Scientist: How does an antibody grip a site where greasy helical side chains lie beside exposed loop backbone and scattered charges? The target is an IS110 family transposase from Hyphomicrobiales, possibly a single domain.

Target: MHQDTIGADISKDHIDLHRLPGGERLRIPNDRKGFVAILKWIGGLPIDRIVYEPTGAYHKAFERFMIAQGLPVGVTPPSTDA

Starting Fv: VH: DVQLQESGPSLVKPSQTLSLTCSVTGDSDIMLLLSWIRKFPGNRLEYMGFVDLNGKTNYNPSLKSRISITRDTSKNQYYLDLNSVTTEDTATYYCANRFPGYWGQGTLVTVSA VL: DIVLTQSPATLSVTPGNSVSLSCRASQSIRSHLHWYQQKSHESPRLLIKYASTLESGIPSRFSGSGSGTDFTLSINSVETEDFGMYFCQQSYTQNYTFGGGTKLEIK

Structure prediction before any mutation:
Amino acid sequence: MHQDTIGADISKDHIDLHRLPGGERLRIPNDRKGFVAILKWIGGLPIDRIVYEPTGAYHKAFERFMIAQGLPVGVTPPSTDA
Amino acid sequence: DVQLQESGPSLVKPSQTLSLTCSVTGDSDIMLLLSWIRKFPGNRLEYMGFVDLNGKTNYNPSLKSRISITRDTSKNQYYLDLNSVTTEDTATYYCANRFPGYWGQGTLVTVSA
Amino acid sequence: DIVLTQSPATLSVTPGNSVSLSCRASQSIRSHLHWYQQKSHESPRLLIKYASTLESGIPSRFSGSGSGTDFTLSINSVETEDFGMYFCQQSYTQNYTFGGGTKLEIK
């Protein structure tokens, strides 16, 4: 049994997602349409957590949307991730 | 906001198929994975299964020969069919989201001759 | 199937006192454990998600802890509105399971 971790690299116009350990990737627009695409991509799979670095304010809409879906979002520090 | 409402018969005879509908209103972005859960007399909860945004299902193995969960995206409705019911299927039936953060009000279904 | 065992089955408490409810999993579920409250004639209400994250709108007197197999829901200074059933639920596998519940009642 394993749970995927999703990493998100968030910019102004797009979000680059990747799953670990499997390595699947997805690029989406940084808007509501893109957020729905993430949900379809995840489907019913169990997710351990979704992590990303803050990039100004560009992560806030994504974070709010994922929290509303009950997904396990977390923020990693931008410079010192262990 | 998302609202979930179960509907269907309150009484079903043994050997018949129990059919319920979950109607979803409000912000559909929150409804990614629709689950059915039931509560037996005596307060035991049982997860029955889900359908995701792609129409893919996962069923509780104890029910897999009798259960079908489907959806109609044009009506924003989700359906539960449970075949060959017995009195042991008497329960309150709920629909709920991905992991159940939003639940319908529940509908009691009694299976009795 | 992952079995969740809740204890005690019934917990009697005087309002103002603090309580802890236990949920034990038959195998590690990491932190994929959620807590629900269900009052008479109501639908279950999510209190805690992912072992320790308080759901929006839930009073801060509720808290959750644990990982792996042992999990605890704590209610600091129980209020009369808190009486009812409490369930744990795991989402570690797609075949979600619930614990048998703990009834919190007035002493």

Colleague: Every structure and binding effect here is computed, not measured. Numbering is sequential along each chain; binder residues carry VH or VL, and unlabelled residues are the target's.

Scientist: VL Tyr50 hydrogen-bonds to Gly70's backbone and covers Gly70, Leu71 and Pro72; VH Arg98 grazes Gln69 and Leu71; VH Tyr102 lacks steady contact. After VH p.Arg98Ile/p.Tyr102Lys and VL p.Tyr50Val, is binding more or less avid?

Colleague: Less avid, by prediction. Valine reaches only Pro72, so losing the ring may contribute.

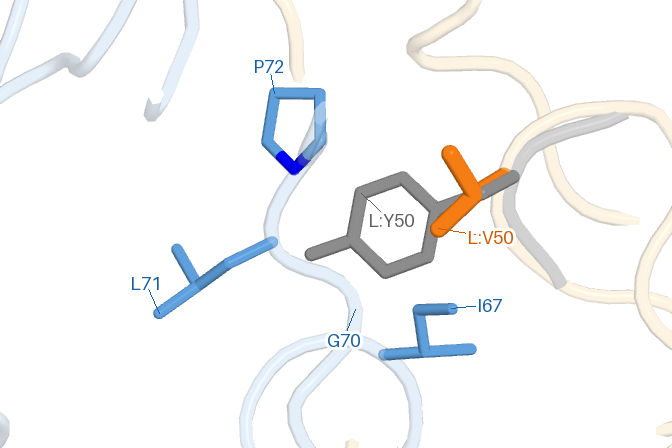
VL p.Tyr50Val (old side chain gray, new orange) beside target Gly70, Leu71 and Pro72 (blue). These views use one predicted model apiece and draw its polar contacts as dashes; the text goes by what most predictions agree on, which may be fewer bonds.

Scientist: VH Asp52 touches Gly43, VL Arg30 salt-bridges Asp48, and VL Tyr92 engages Gln3. Does VH p.Asp52Val with VL p.Arg30Gln/p.Tyr92Leu strengthen binding?

Colleague: No, predicted binding gets far weaker, with no reliable pose. Removing both charges may matter.

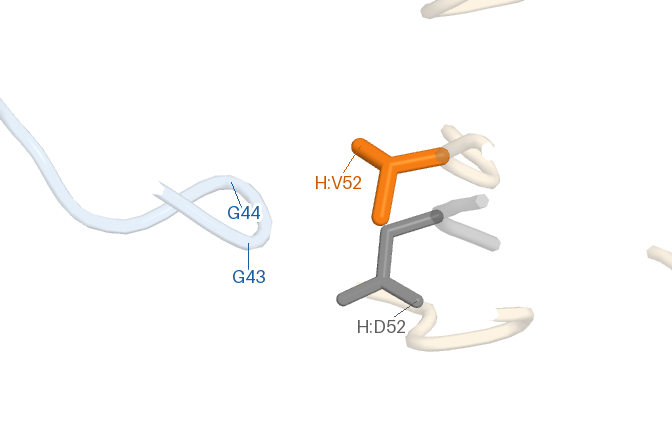
VH p.Asp52Val near Gly43 and Gly44.

Scientist: VH Asp27 pairs with Arg32, VH Asp29 touches Val36, VH Asn54 hydrogen-bonds to Lys40's backbone, and VL Thr93 is unengaged. Is VH p.Asp27Thr/p.Asp29Glu/p.Asn54His with VL p.Thr93Gly tolerated?

Colleague: No, computed affinity falls sharply. Placement is uncertain, so broken polar contacts are only a guess.

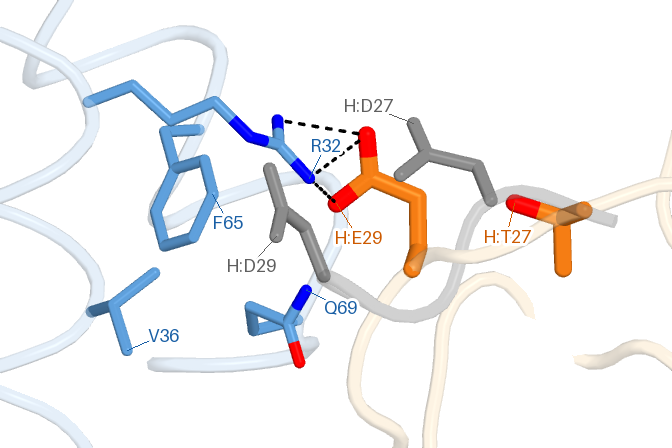
VH p.Asp27Thr/p.Asp29Glu near Arg32 and Val36.

Scientist: VH Leu33 brushes Gly43 and Gly44. After VH p.Leu33Lys, is binding tighter or looser?

Colleague: Far looser in the model, without a dependable pose. Perhaps lysine buries an unpaired charge.

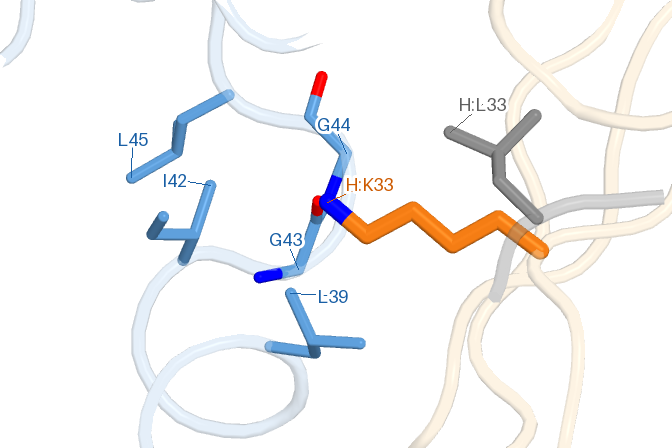
VH p.Leu33Lys near Gly43 and Gly44.

Scientist: VL Tyr50 covers Gly70 through Pro72, and VL Tyr92 meets Gln3. Does VL p.Tyr50Gly/p.Tyr92Ile strengthen binding?

Colleague: No, predicted binding weakens and placement becomes doubtful, plausibly because both aromatic surfaces disappear.

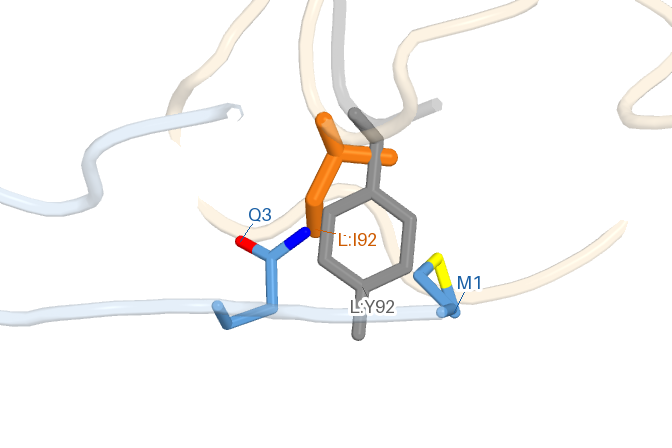
VL p.Tyr92Ile near Met1 and Gln3.

Scientist: VH Leu32 touches Leu39, VH Asp52 touches Gly43, and VH Asn58 is unengaged; VL Gln94 meets Pro46 and hydrogen-bonds to Gly44's backbone. Is VH p.Leu32Pro/p.Asp52Phe/p.Asn58Ser with VL p.Gln94Tyr tolerated?

Colleague: No, modelled affinity drops steeply and no clear pose emerges. Proline may distort its loop, or the rings may crowd the target's glycines.

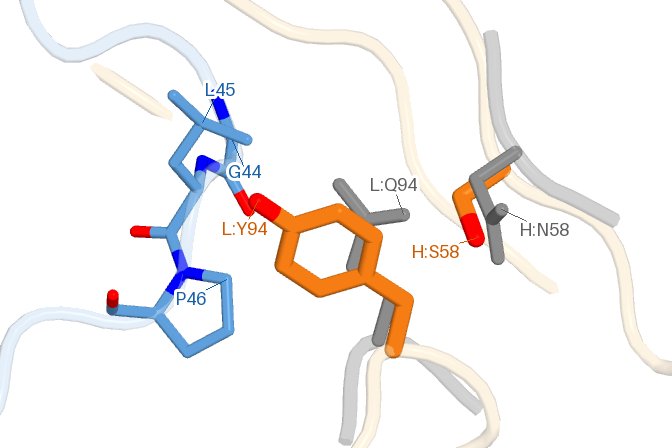
VL p.Gln94Tyr and VH p.Asn58Ser with Gly44 and Pro46.

Scientist: VH Ile30 grazes Gln69, VH Asp52 meets Gly43, and VL Tyr50 covers Gly70 through Pro72. After VH p.Ile30Asn/p.Asp52Leu and VL p.Tyr50His, is binding more or less avid?

Colleague: Far less, by prediction. Without a trustworthy pose, contacts cannot explain why.

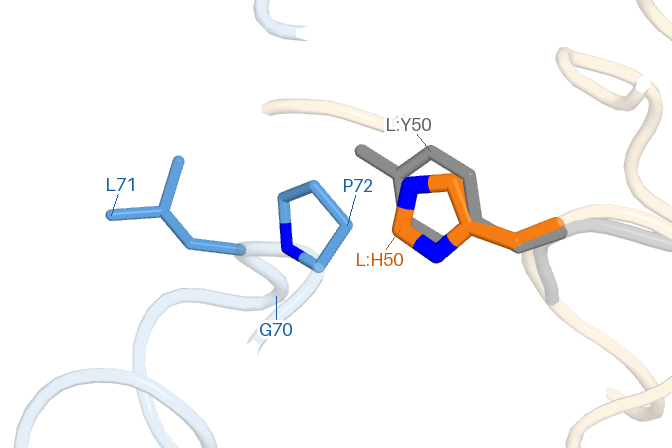
VL p.Tyr50His near Gly70, Leu71 and Pro72.

Scientist: VH Asp29 touches Val36, VH Leu53 rests against Leu39 and Lys40, and VL Arg30 pairs with Asp48. Does VH p.Asp29Ser/p.Leu53Glu with VL p.Arg30Asn strengthen binding?

Colleague: No, computed binding weakens greatly and the pose is unresolved. Glutamate probably suits that greasy patch poorly, and asparagine cannot form a salt bridge.

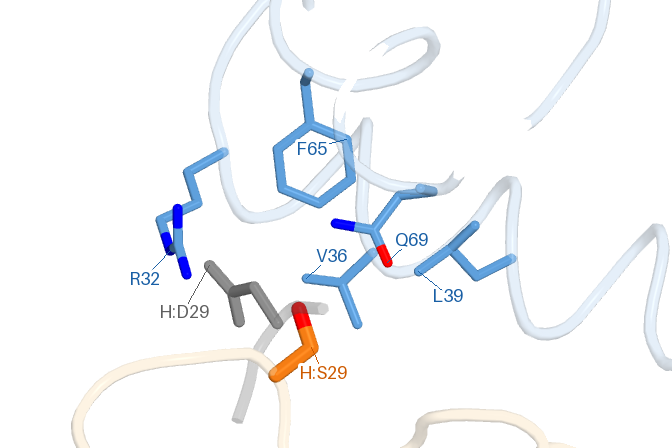
VH p.Asp29Ser near Arg32 and Val36.

Scientist: VH Met31 skims Gln69, and VH Leu32 touches Leu39. Is VH p.Met31Ile/p.Leu32Tyr tolerated?

Colleague: Yes, predicted affinity even improves, making this the parent. Isoleucine has no steady contact, while tyrosine keeps Leu39 and hydrogen-bonds to Gln69's backbone. Combining packing with a polar bond may help, though neither mutation is isolated.

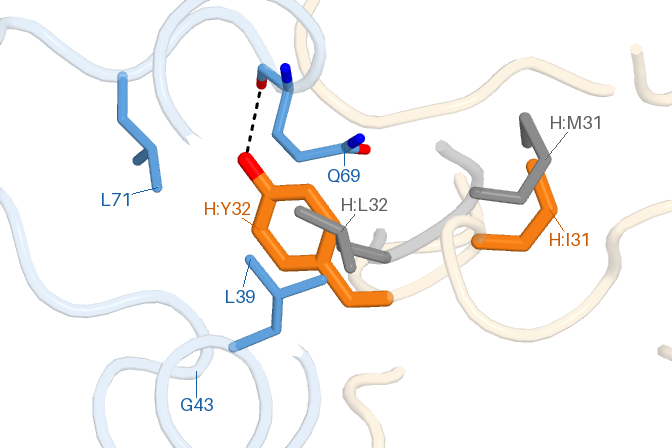
VH p.Met31Ile/p.Leu32Tyr near Leu39 and Gln69.

Scientist: VH Tyr32 holds those contacts and VH Phe99 touches Gly70; VH Pro100 and VL Asn95 are unengaged. After VH p.Tyr32Leu/p.Phe99Asn/p.Pro100Val and VL p.Asn95Leu, is binding tighter or looser?

Colleague: Apparently neither; predicted binding looks unchanged, so the parent stays. The pose shifts: VH Leu32 disengages and the Arg32 salt bridge goes, but VH Ile31 reaches Leu39 and Phe65 while VH Val100 meets Gln69, perhaps compensating.

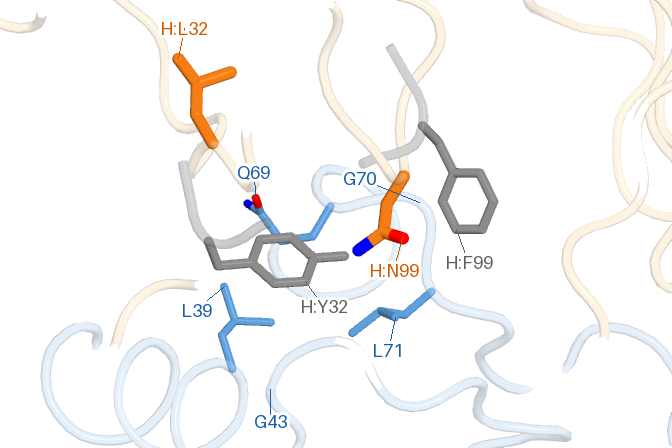
VH p.Tyr32Leu/p.Phe99Asn near Leu39, Gln69 and Gly70.

Scientist: VH Asp52 lies against Gly43. Does VH p.Asp52Thr strengthen binding?

Colleague: No, modelled binding gets far weaker. Threonine still touches Gly43, and although VH Asn54 loses its packing against Lys40, contacts hardly explain so large a drop. I infer that the short carboxylate matters, consistent with the earlier variants replacing it.

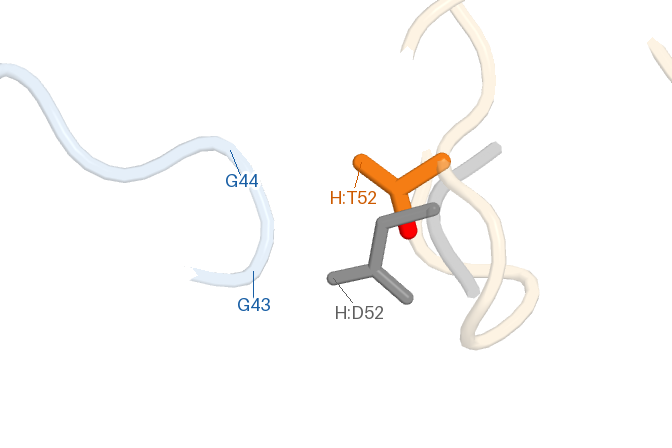
VH p.Asp52Thr near Gly43 and Gly44.

Scientist: VH Phe50 touches Gly44, VH Leu53 meets Leu39 and Lys40, and VL Tyr50 now rests on Pro72. Is VH p.Phe50Ser/p.Leu53Phe with VL p.Tyr50Lys tolerated?

Colleague: No, predicted affinity falls. Serine disengages, phenylalanine keeps only Lys40, and lysine merely grazes Asp48, suggesting that lost packing is responsible.

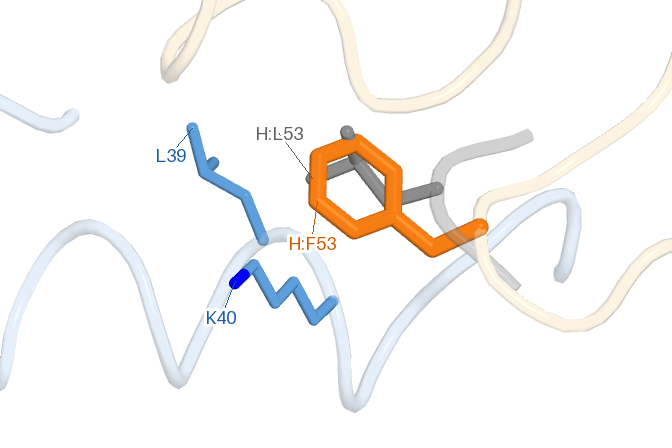
VH p.Leu53Phe near Leu39 and Lys40.

Scientist: VL Ser31 has no steady contact. After VL p.Ser31Asp, is binding more or less avid?

Colleague: More avid, the model suggests, and this becomes the parent. Aspartate salt-bridges Arg49, apparently outweighing repulsion from nearby Asp48, against which VL His32 packs again.

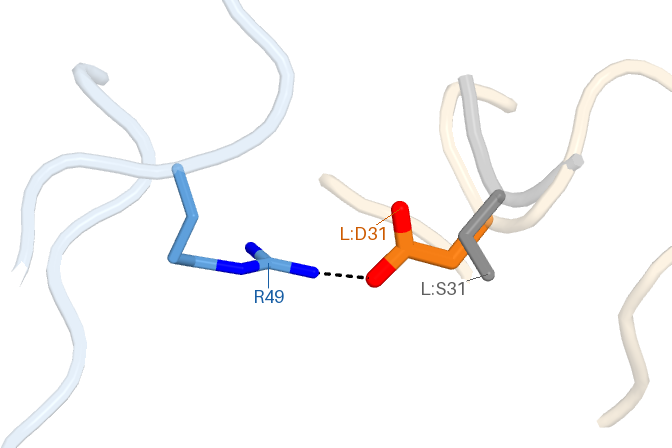
VL p.Ser31Asp near Arg49.

Scientist: VH Phe99 touches Gly70 and VH Pro100 skims Ala68 and Gln69; VH Asn58 and VL Ile29 are unengaged. Does VH p.Asn58Ser/p.Phe99Ile/p.Pro100Met with VL p.Ile29Val strengthen binding?

Colleague: Yes, predicted binding strengthens, and all are carried forward. Isoleucine keeps Gly70; the others make no lasting contact. VH Tyr32 gains packing against Gly43 and Gln69 and a hydrogen bond to Gly43's backbone, so the benefit may be indirect.

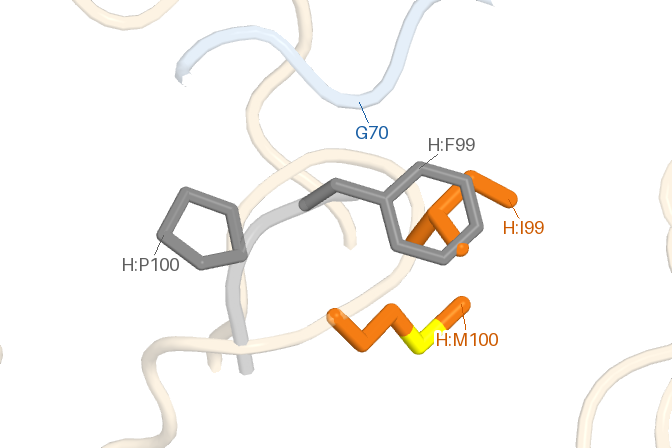
VH p.Phe99Ile/p.Pro100Met with Gly70.

Scientist: VH Tyr32 now bonds to Gly43 and also touches Leu39, Gln69 and Leu71; VH Phe50 meets Gly44; VL Arg30 pairs with Asp48. Is VH p.Tyr32Leu/p.Phe50Tyr with VL p.Arg30Tyr tolerated?

Colleague: No, computed affinity plunges. VH Leu32 retains much of the packing and bonds to Gln69, and VH Tyr50 bonds to Gly44. That probably cannot repay losing the Gly43 bond, the salt bridge and VL Gln94's bond to Gly44.

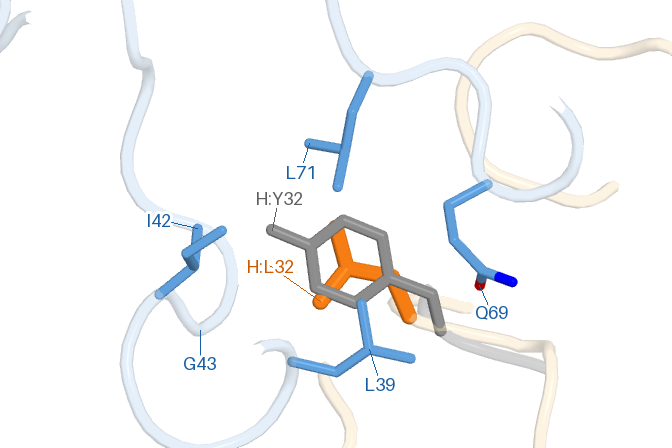
VH p.Tyr32Leu near Leu39, Gly43 and Leu71.

Scientist: VH Leu53 touches Leu39 and Lys40, VH Arg98 now hydrogen-bonds to Gly70's backbone, and VL Tyr92 engages Gln3. After VH p.Leu53Ile/p.Arg98Phe and VL p.Tyr92Trp, is binding tighter or looser?

Colleague: Tighter, by prediction, giving a new parent. Isoleucine preserves the helix contacts, and phenylalanine lies against Gly70 and Leu71. Tryptophan keeps Gln3, reaches Asp48 and hydrogen-bonds to Met1's backbone. Broader aromatic coverage plausibly helps, though the credit cannot be divided.

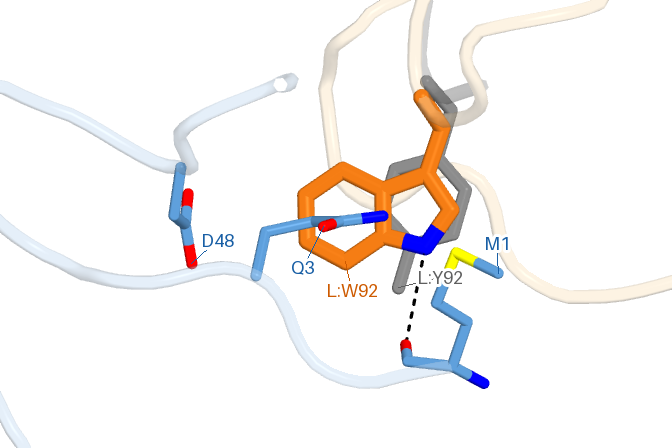
VL p.Tyr92Trp near Met1, Gln3 and Asp48.

Scientist: VH Ile30 touches Val36; VL His32 bonds to the Ile47 and Asp48 backbone and contacts Asp48 and Pro72. Does VH p.Ile30Tyr with VL p.His32Tyr strengthen binding?

Colleague: No, predicted binding gets far weaker. Val36 contact and the backbone bonds persist, and VL Tyr32 even adds a bond to Asp48. However, it loses Pro72, and VL Trp92 leaves Asp48. Crowding is possible, but contacts explain this poorly.

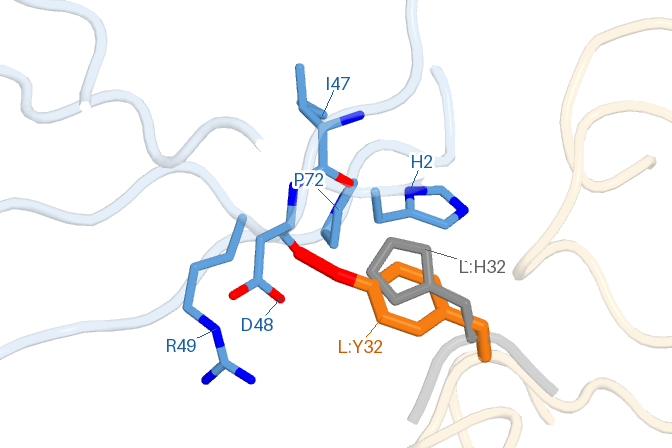
VL p.His32Tyr near Ile47, Asp48 and Pro72.

Scientist: VH Phe50 touches Gly44, VH Asp52 hugs Gly43 and bonds to Gly44's backbone, and VL Arg30 pairs with Asp48. Is VH p.Phe50Leu/p.Asp52Gln with VL p.Arg30Val tolerated?

Colleague: No, modelled affinity declines. Leucine and valine disengage. Glutamine bonds to Gly43's backbone, but VH Tyr32 and VH Asn54 lose their bonds to the target, perhaps displaced by the longer side chain.

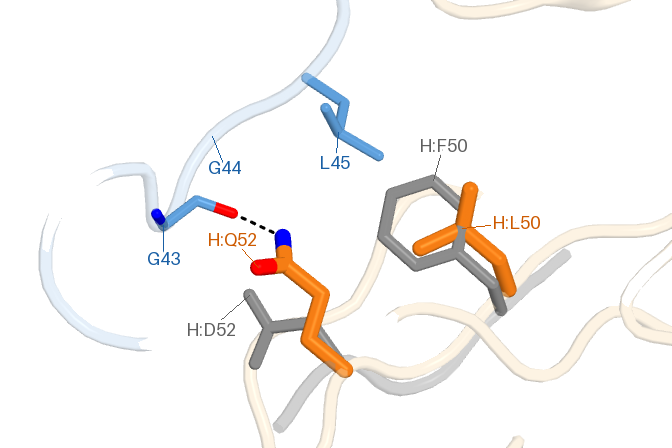
VH p.Phe50Leu/p.Asp52Gln near Gly43 and Gly44.

Scientist: Which design comes out best?

Colleague: The one combining VH p.Met31Ile/p.Leu32Tyr/p.Leu53Ile/p.Asn58Ser/p.Arg98Phe/p.Phe99Ile/p.Pro100Met with VL p.Ile29Val/p.Ser31Asp/p.Tyr92Trp. It is predicted to bind far better than the start, with a confidently modelled interface.

Its sequence: VH: DVQLQESGPSLVKPSQTLSLTCSVTGDSDIIYLLSWIRKFPGNRLEYMGFVDINGKTSYNPSLKSRISITRDTSKNQYYLDLNSVTTEDTATYYCANFIMGYWGQGTLVTVSA VL: DIVLTQSPATLSVTPGNSVSLSCRASQSVRDHLHWYQQKSHESPRLLIKYASTLESGIPSRFSGSGSGTDFTLSINSVETEDFGMYFCQQSWTQNYTFGGGTKLEIK

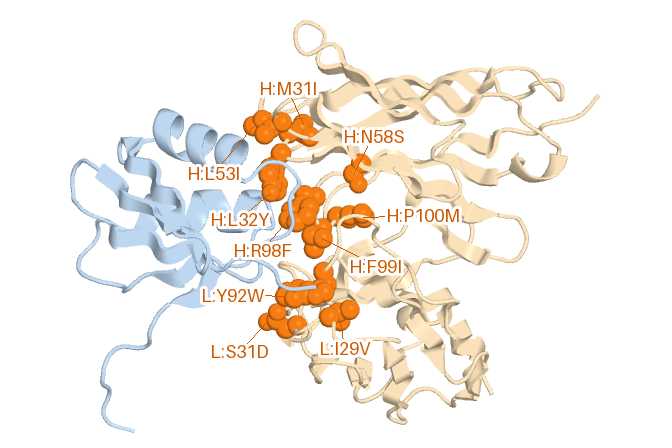
The final complex, target pale blue and binder pale orange, with mutated side chains as orange spheres.

Scientist: What does this target want from a binder?

Colleague: The predictions favor hydrogen bonds to exposed backbone, surrounded by close packing. Glycines leave the main chain accessible: VH Tyr32 bonds to Gly43, while VH Asp52 and VL Gln94 bond to Gly44, which VH Phe50 covers. Compact polar VH Asn54 and VL His32 reach the backbone on either side.

Aliphatic VH Ile30 and VH Ile53 suit the helix around Val36 and Leu39. Aromatic VH Phe98 and VL Tyr50 cover Gly70 through Pro72, and VL Trp92 covers the N-terminal residues. VL Arg30 and VL Asp31 complement the charges of Asp48 and Arg49.

The clearest predicted hazards are replacing VH Asp52 and putting lysine at VH position 33. Combined mutations also caution against losing either chain's ring at position 50, neutralizing VL Arg30, or enlarging VH Ile30 and VL His32 together.